Designing a small binder for a GFA family protein

This site on a GFA family protein from Roseibium poses a mixed chemical problem: it offers greasy side chains, charged groups and exposed strand backbone. A binder must cover the greasy parts while replacing the water it strips from the polar ones. Every structure here is a model, and every effect on binding is computed from those models rather than measured.

Target: MSKVMHGRCLCGDIEFQAIVPKKEYYACHCNMCQKWSSGLHFSVIAEELNLRAHENLQTFRSSESAERGFCRRCGSSVLYRNDKSNLLVVNLGLFDQRQDFMIVTELFIDQGLCSLDGGHNRLSEKDMEMRDL

Starting binder: GYTLTRSSGASRENREEFERTRRESARLLREEGLTPREILRIFFRLYTKDDPMGVLGLIAMIKRVAQ

Folding the sequences together gives this model.
């Protein structure tokens, strides 16, 4: 059952409610996430993001398929939206109850600068590539 | 105005059709006996070719078809 979770950027100018399927997050180590989030991105998949205050939300198209949103006042990374895959991701750190979320998988660990402790899945790009059948 | 996943009509429709098509394919593959990890490998490059974080969309789709 989906959960309604509240959050805000560092300066508070962006406020939101996110509908999330579970209180789970992923750690993405890819090179783009390293640049965007200072080494890795803690990513929460959201079904819906309802922005109550969003005047300072600025987006840029980070790739052909996707855009990334941030607060233009404080610089907080806020969201990632992928047009091709109907994916919406929110920065874990913005949730008021961020400590209630559990890590499920680290992605692109072969590009990563660090490892996280735990029994969660840890996947390299090779682990995720198509194998010949 | 406050819902981003539904704020762009043209992009929203393309996103919904893309996901529906992939979900139907994944469901058929599950019926043929492929595991979620095998399905992930089949679709990996389609979801990540220009953006590695796209893999999260694939993971979400696979979770919706898994029982």
């Amino acid at each position: 059952m989906s959960k309604v979770m509240h959050g805000r950027c560092l300066c508070g100018d962006i406020e939101f409610q996110a509908i999330v399927p579970k209180k789970e997050y992923y750690a993405c180590h890819c090179n783009m996430c390293q640049k965007w989030s200072s080494g890795l991105h803690f990513s929460v998949i959201a079904e819906e993001l309802n922005l109550r205050a969003h005047e300072n939300l600025q987006t840029f198209r980070s790739s052909e398929s996707a855009e990334r949103g941030f607060c233009r006042r404080c610089g907080s990374s806020v969201l990632y939206r992928n047009d091709k895959s109907n994916l919406l991701v929110v920065n874990l750190g913005l949730f008021d109850q961020r400590q209630d979320f559990m890590i499920v998988t680290e992605l692109f660990i072969d590009q990563g600068l660090c490892s996280l402790d735990g029994g969660h899945n840890r996947l390299s790009e090779k682990d995720m590539e198509m194998r010949d059948l | 105005g406050y819902t981003l996943t539904r704020s762009s009509g043209a992009s929203r429709e393309n996103r919904e059709e893309f996901e529906r098509t992939r979900r139907e394919s994944a469901r058929l593959l599950r019926e043929e006996g492929l595991t979620p990890r095998e399905i992930l490998r089949i679709f990996f490059r389609l979801y990540t070719k220009d953006d590695p974080m796209g893999v999260l969309g694939l993971i979400a789709m696979i979770k919706r078809v898994a029982q």

Each candidate is compared with the parent, the best design so far. Edited residues are the binder's, and the partners they touch are the target's.

1. Thr3, in the binder's strand, touches Glu48 and hydrogen-bonds to Asn50. Asp51, in a loop, hydrogen-bonds to Ser63 and Tyr80 and forms a salt bridge with Arg68. Do Thr3Val and Asp51Lys strengthen or weaken the predicted complex? They weaken it greatly, and no reliable pose emerges. Losing a carboxylate suited to these hydrogen-bond donors is a plausible cause, though Thr3Val may contribute.

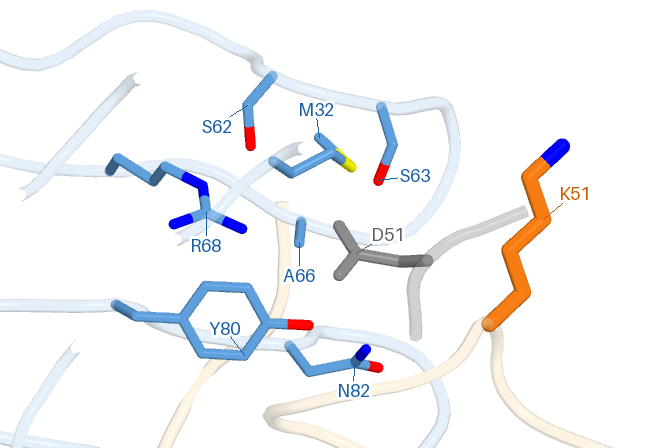
Asp51Lys laid onto the parent's pose near Ser63, Arg68 and Tyr80, with the old side chain gray, the new one orange and target residues blue. In every panel, a dashed line is a polar contact in that particular model; the text counts only contacts that most of the models share.

2. In the third helix, Met53 rests against His41, Tyr80 and Val89, and Ile59 against Tyr26 and Leu107. Do Met53Val and Ile59Phe strengthen predicted binding? No, it gets much weaker, and the model cannot place the binder confidently. Valine may lack methionine's reach, or phenylalanine may crowd its neighbours.

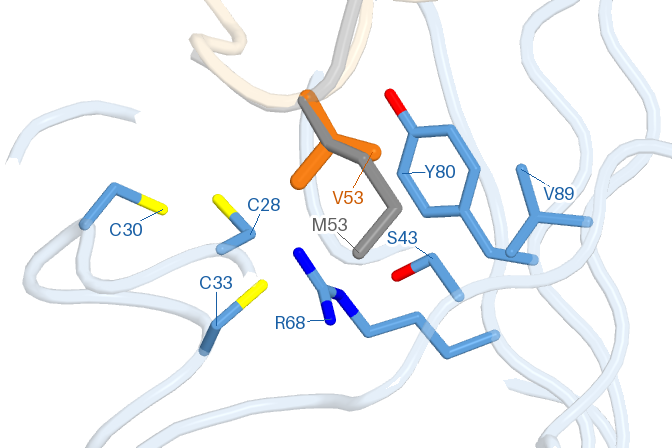
Met53Val near the target's Cys33, Tyr80 and Val89.

3. Glu19, in the first helix, touches and hydrogen-bonds to Asn86. Arg41, in the second, lies along Met128 and Glu129 and bonds to the backbone of Asp127 and Met130. Are Glu19Ser and Arg41Tyr bad news for predicted binding? Yes, it suffers. Serine keeps the Asn86 bond, while tyrosine keeps only the packing. The binder's Arg45 also loses its salt bridge to Glu125, so the ring may unsettle this region.

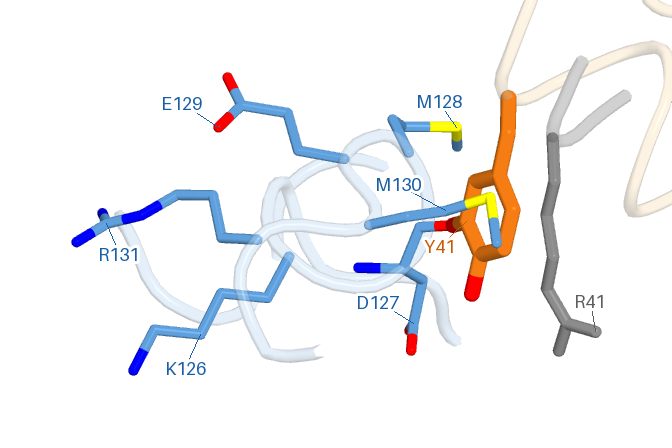
Arg41Tyr beside target residues Asp127 to Met130.

4. Phe18, in the first helix, leans on Lys84, and Asp51 engages Ser63, Arg68 and Tyr80. Do Phe18Leu and Asp51Ala strengthen or weaken the modelled complex? They weaken it sharply, leaving its arrangement uncertain. Alanine brings no repelling charge, which suggests that simply losing aspartate's bonds is costly, although Phe18Leu clouds the comparison.

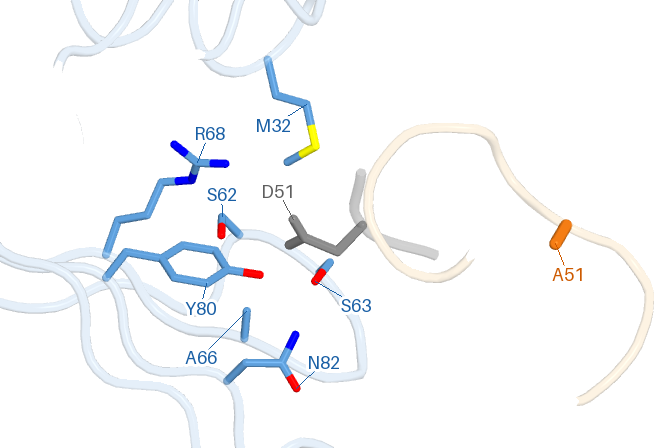
Asp51Ala laid onto the parent's pose near the target's Ser63, Arg68 and Tyr80.

5. Thr3 meets Glu48 and Asn50, while Met53 sits among His41, Tyr80 and Val89. Do Thr3Arg and Met53His improve predicted binding? No, it gets weaker, with no trustworthy pose. A rigid, polar ring may fit poorly where flexible methionine lies, but the two edits cannot be separated.

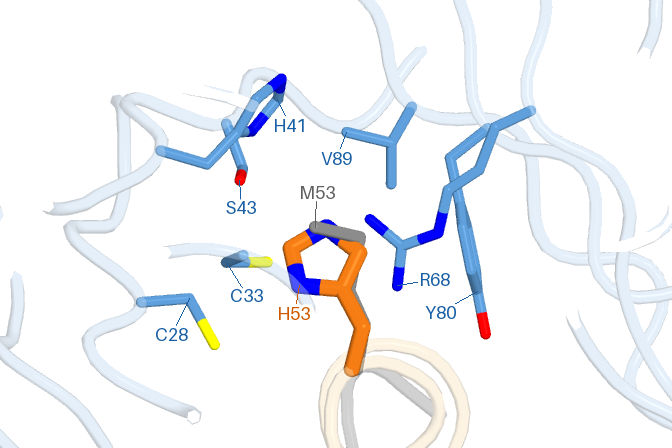
Met53His near the target's His41, Tyr80 and Val89.

6. In the strand, Leu4 touches Leu49 and pairs with its backbone, while Thr5 only grazes Glu47, Glu48 and Arg81. Are Leu4Gln and Thr5His bad news for computed binding? No, it stays about the same. Gln4 hydrogen-bonds to Glu48, and His5 bonds to Arg81 and takes over the Leu49 pairing. The strand appears to slide by a residue, preserving its backbone grip.

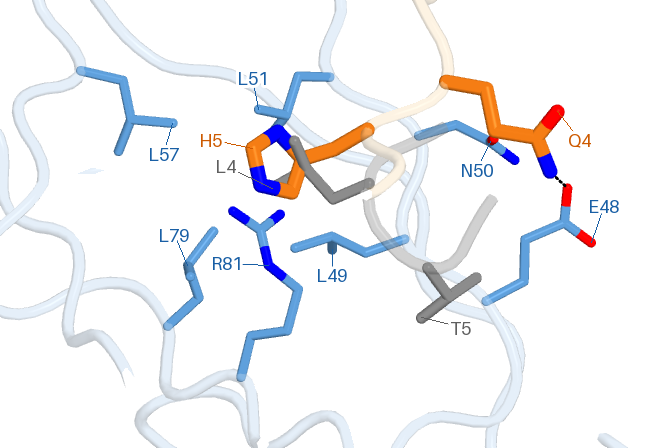
Leu4Gln and Thr5His, with the parent laid onto the new pose, near the target's Glu48, Leu49 and Arg81.

7. Arg41 runs along Asp127 to Met130, while Leu46, also in the second helix, has no lasting target contact. Do Arg41Lys and Leu46Glu strengthen or weaken the predicted complex? They strengthen it, and this candidate becomes the parent. Lys41 touches Glu129 and Met130, and the backbone of Glu46 bonds to Lys84. Yet Lys41 nears the like-charged Arg131, and Asp51 loses its Arg68 salt bridge, so the contacts leave the gain unexplained.

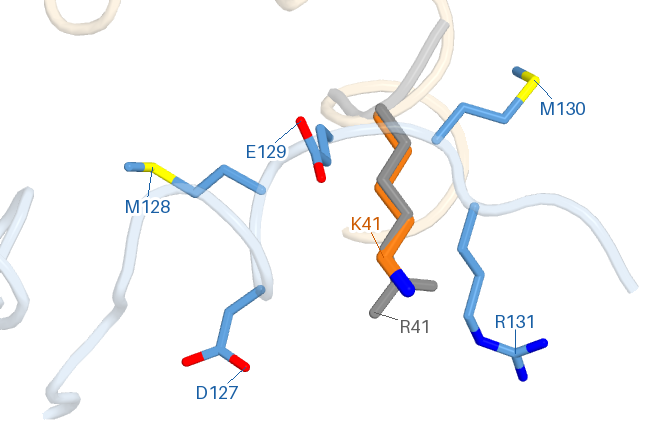
Arg41Lys near the target's Glu129, Met130 and Arg131.

8. Leu4 pairs with the Leu49 backbone, and Leu40, in the second helix, rests on Met128. Do Leu4Met and Leu40Gln strengthen predicted binding? No, it holds about level. Met4 reaches Leu51 and Leu79, and Gln40 bonds to the backbone of Met128 and Arg131. The new contacts probably just offset the old.

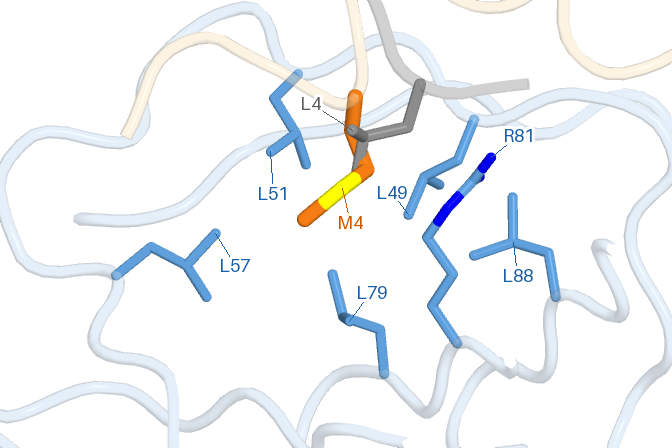
Leu4Met near the target's Leu49, Leu51 and Leu79.

9. Phe44, in the second helix, nestles among Phe108, Glu125, Met128 and Glu129. Gly54, in the third, skims Tyr80, Asn82 and Ser85. Are Phe44Ile and Gly54Ala bad news for modelled binding? Yes, it suffers badly, and no convincing pose remains. Isoleucine may not replace the ring's broad surface, or even a methyl group may crowd position 54.

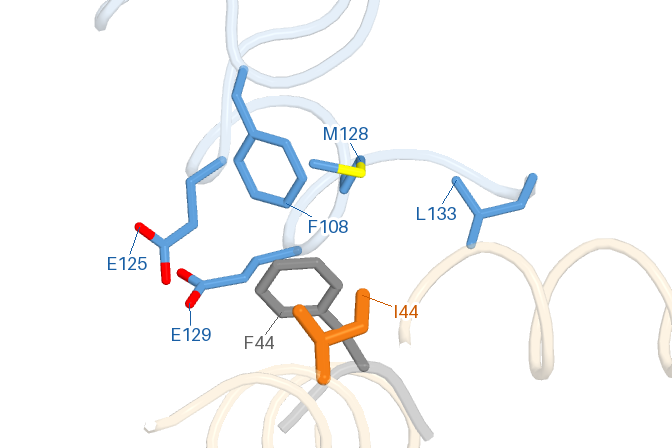
Phe44Ile near the target's Phe108, Glu125 and Met128.

10. Arg6, just past the strand, pairs with the Glu47 backbone and touches Asn86. Leu56, in the third helix, contacts Tyr26, Ile45, Leu87 and Leu107. Do Arg6Met and Leu56Tyr strengthen or weaken the computed complex? They weaken it. Met6 shifts to Arg81 and Leu88, while Tyr56 leaves Leu87, reaches Val89 and bonds to Ser43. The lost backbone pairing may matter, or the ring may displace the binder's Met53, which leaves His41.

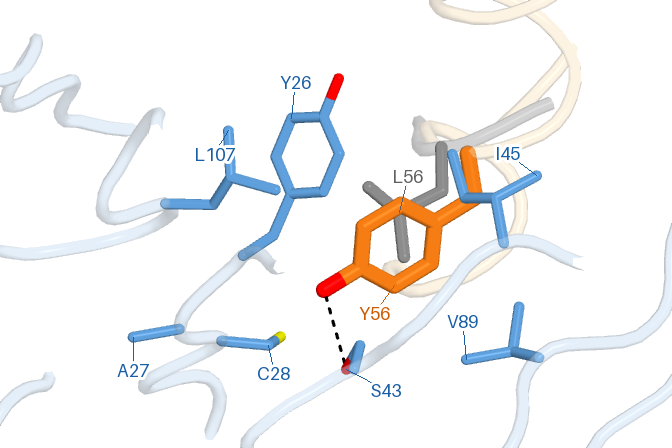
Leu56Tyr near the target's Tyr26, Ser43 and Val89.

11. Lys41 touches Glu129 and Met130, and Asp51 hydrogen-bonds to Ser63 and Tyr80. Do Lys41Ser and Asp51Met strengthen predicted binding? No, it falls steeply, and the binder finds no dependable placement. Like lysine and alanine, methionine cannot reproduce the carboxylate's bonds, which adds to the suspicion that position 51 is responsible.

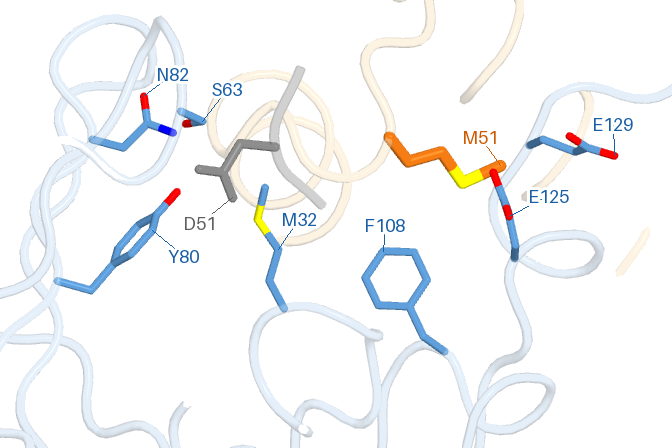
Asp51Met laid onto the parent's pose near the target's Ser63 and Tyr80.

12. Gly1 brushes Leu51, Arg52 and His54, while Leu29, in the first helix, makes no regular target contact. Are Gly1Ser and Leu29His bad news for predicted binding? No, it rises greatly, making this candidate the parent. Ser1 still only brushes the target, and His29 stays clear. The binder's Arg6, however, gains contact with Ala46 and bonds to the backbone of Asn86 and Leu87, and its Arg15 leaves the like-charged Arg81. The benefit therefore seems indirect, and neither edit can take sole credit.

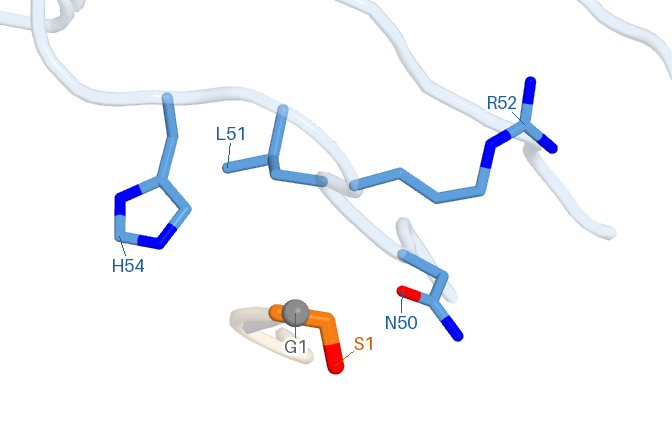
Gly1Ser near the target's Asn50, Leu51, Arg52 and His54.

13. Thr5 lightly touches Glu47, Glu48 and Leu88, and Met53 lies against His41, Tyr80 and Val89. Do Thr5Ser and Met53His strengthen or weaken the modelled complex? They weaken it. Ser5 keeps the same light contacts. His53 keeps Tyr80 but trades His41 and Val89 for Cys28, Cys33 and a bond to Ser43, probably a poor exchange for methionine's greasy fit.

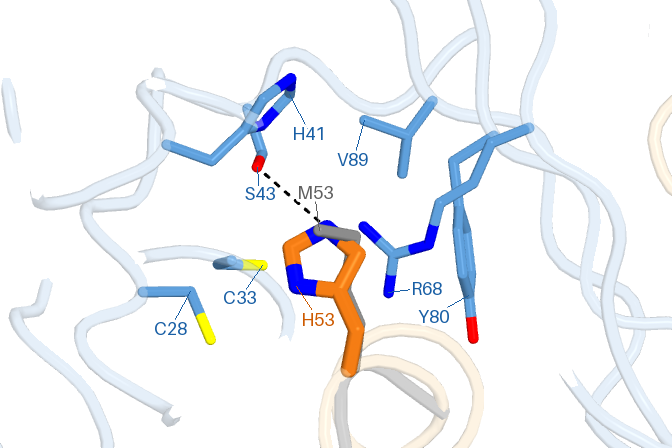
Met53His near the target's Cys28, Cys33, Ser43 and Tyr80.

14. Tyr2, in the strand, pairs with the Leu51 backbone and touches Leu51 and His54, while Leu40 covers Met128. Do Tyr2His and Leu40Ile improve predicted binding? No, it gets weaker. His2 keeps tyrosine's contacts, but Ile40 almost loses Met128. Branching nearer the backbone may cost it the reach that leucine and glutamine have.

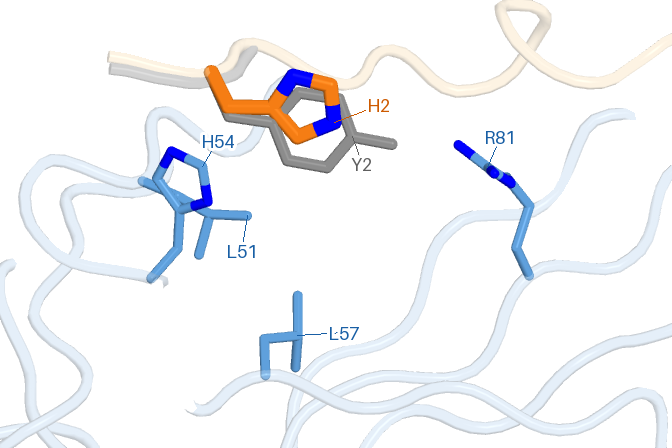
Tyr2His near the target's Leu51 and His54.

15. Lys41 lies against Glu129 and Met130 near Arg131, and Glu46 now has no persistent target contact. Are Lys41Gly and Glu46Ile bad news for computed binding? No, the news is neutral. Gly41 hardly meets the target and Ile46 stays clear, while the binder's Arg37 bonds to the Asp127 backbone. Neither old side chain seems essential, perhaps because neighbours compensate.

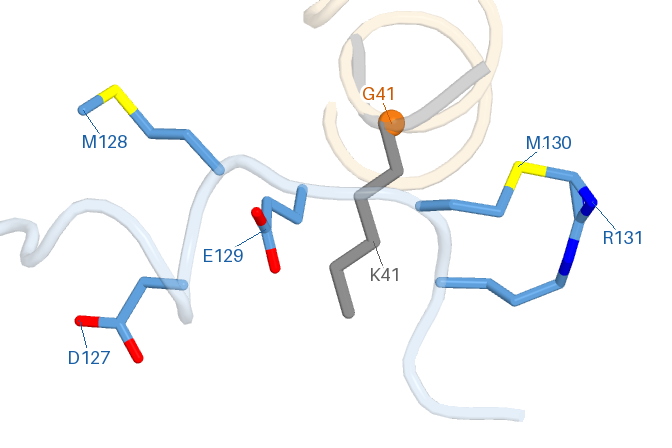
Lys41Gly beside target residues Asp127 to Arg131.

16. The loop residue Asp50 hydrogen-bonds to Ser63, Ser65 and the Glu64 backbone, and Arg64, in the third helix, forms a salt bridge with Glu47. Do Asp50Met and Arg64Gln strengthen or weaken the predicted complex? They do neither appreciably. Met50 merely rests on Glu64, and Gln64 loses contact. The lost bonds may be worth little more than the bonds to water they replace.

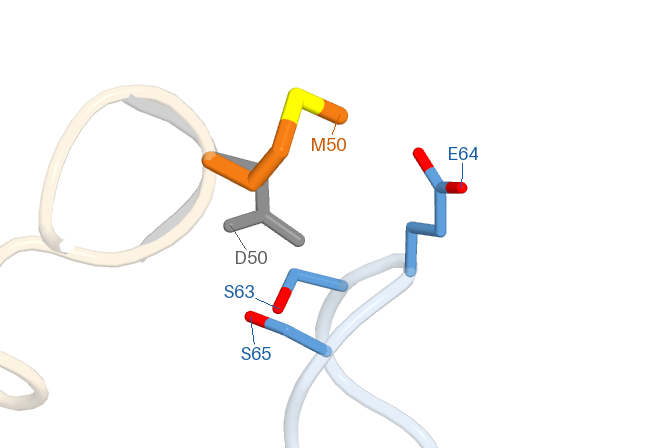
Asp50Met near the target's Ser63, Glu64 and Ser65.

17. Tyr2 contacts Leu51 and His54, and Thr3 touches Glu48. Do Tyr2Arg and Thr3Val strengthen modelled binding? No, it barely changes. Arg2 keeps the packing and Leu51 backbone pairing despite nearing Arg81, and Val3 touches Glu48 and Asn50. Backbone pairing probably matters most here, and the tolerance of valine points to Asp51Lys as the problem in candidate 1.

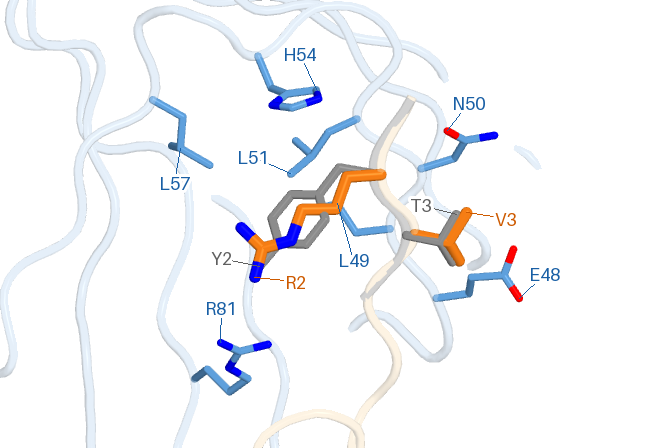
Tyr2Arg and Thr3Val near the target's Glu48, Asn50, Leu51 and His54.

18. Phe44 contacts Phe108, Glu125, Met128 and Glu129, and the Gly54 backbone hydrogen-bonds to Ser85. Are Phe44Leu and Gly54Phe bad news for predicted binding? Yes, it drops heavily. Leu44 loses Phe108 and only grazes the rest. Phe54 presses on Asn82, Lys84 and Ser85 without the hydrogen bond, and the binder's Arg6 loses its bonds to Asn86 and Leu87. One site is probably underfilled and the other overfilled.

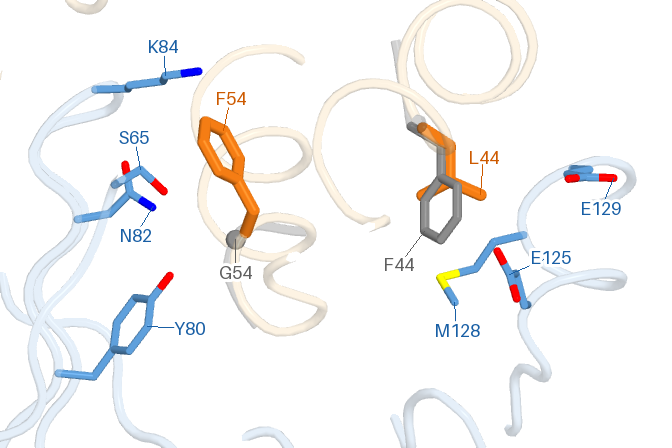
Phe44Leu and Gly54Phe near the target's Asn82, Lys84, Glu125 and Met128.

19. Arg6 forms a salt bridge with Glu47, touches Ala46 and bonds to the backbone of Glu47, Asn86 and Leu87. Phe18 rests on Ser85 and Asn86. Do Arg6Lys and Phe18Ile strengthen or weaken the computed complex? They weaken it. Lys6 keeps its Glu47 bonds but loses those to Asn86 and Leu87, and Ile18 touches only Asn86. Charge alone may not replace arginine's bonding network, though the lost ring could also matter.

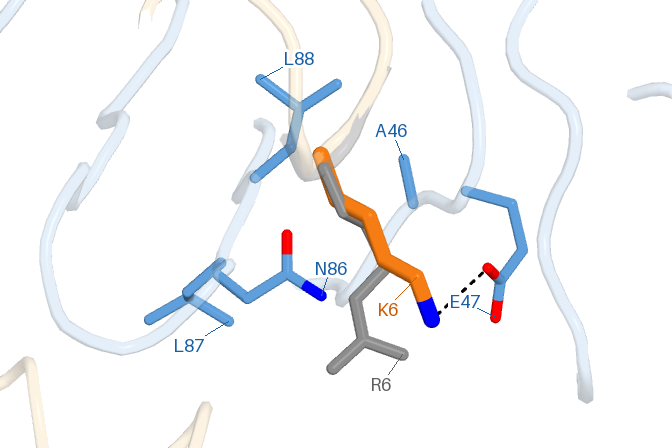
Arg6Lys near the target's Glu47, Asn86 and Leu87.

The best design is candidate 12, which carries Gly1Ser, Leu29His, Arg41Lys and Leu46Glu. It is predicted to bind far better than the start, with a confidently modelled interface.

Final binder: SYTLTRSSGASRENREEFERTRRESARLHREEGLTPREILKIFFREYTKDDPMGVLGLIAMIKRVAQ

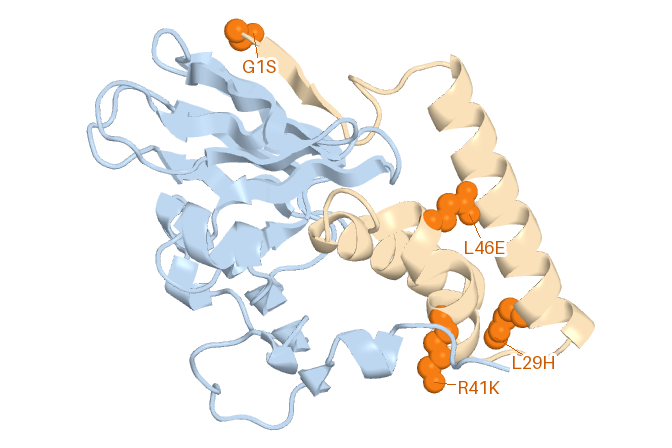
The final complex, with the target pale blue, the binder pale orange and side chains that differ from the start as orange spheres.

What does this target want? Because the edits come in pairs, each preference is an inference. The predictions favor a binder strand paired with the target's Leu49 and Leu51, followed by Arg6 linking Glu47 to Asn86 and Leu87. They favor a carboxylate at binder position 51 for Ser63 and Tyr80, a flexible greasy chain at 53 for His41, Tyr80 and Val89, and an aromatic ring at 44 for Phe108 and Met128. Binder position 40 appears to need enough reach to meet Met128, 54 to suit glycine, and 56 and 59 to suit aliphatic chains against Tyr26.

Binder positions 3, 4, 46, 50 and 64 accept some substitutions, and the predicted gains come from edits at or away from the interface's edge. The predictions argue against replacing Asp51 or Met53, shrinking Phe44, or adding bulk at 54, 56 or 59.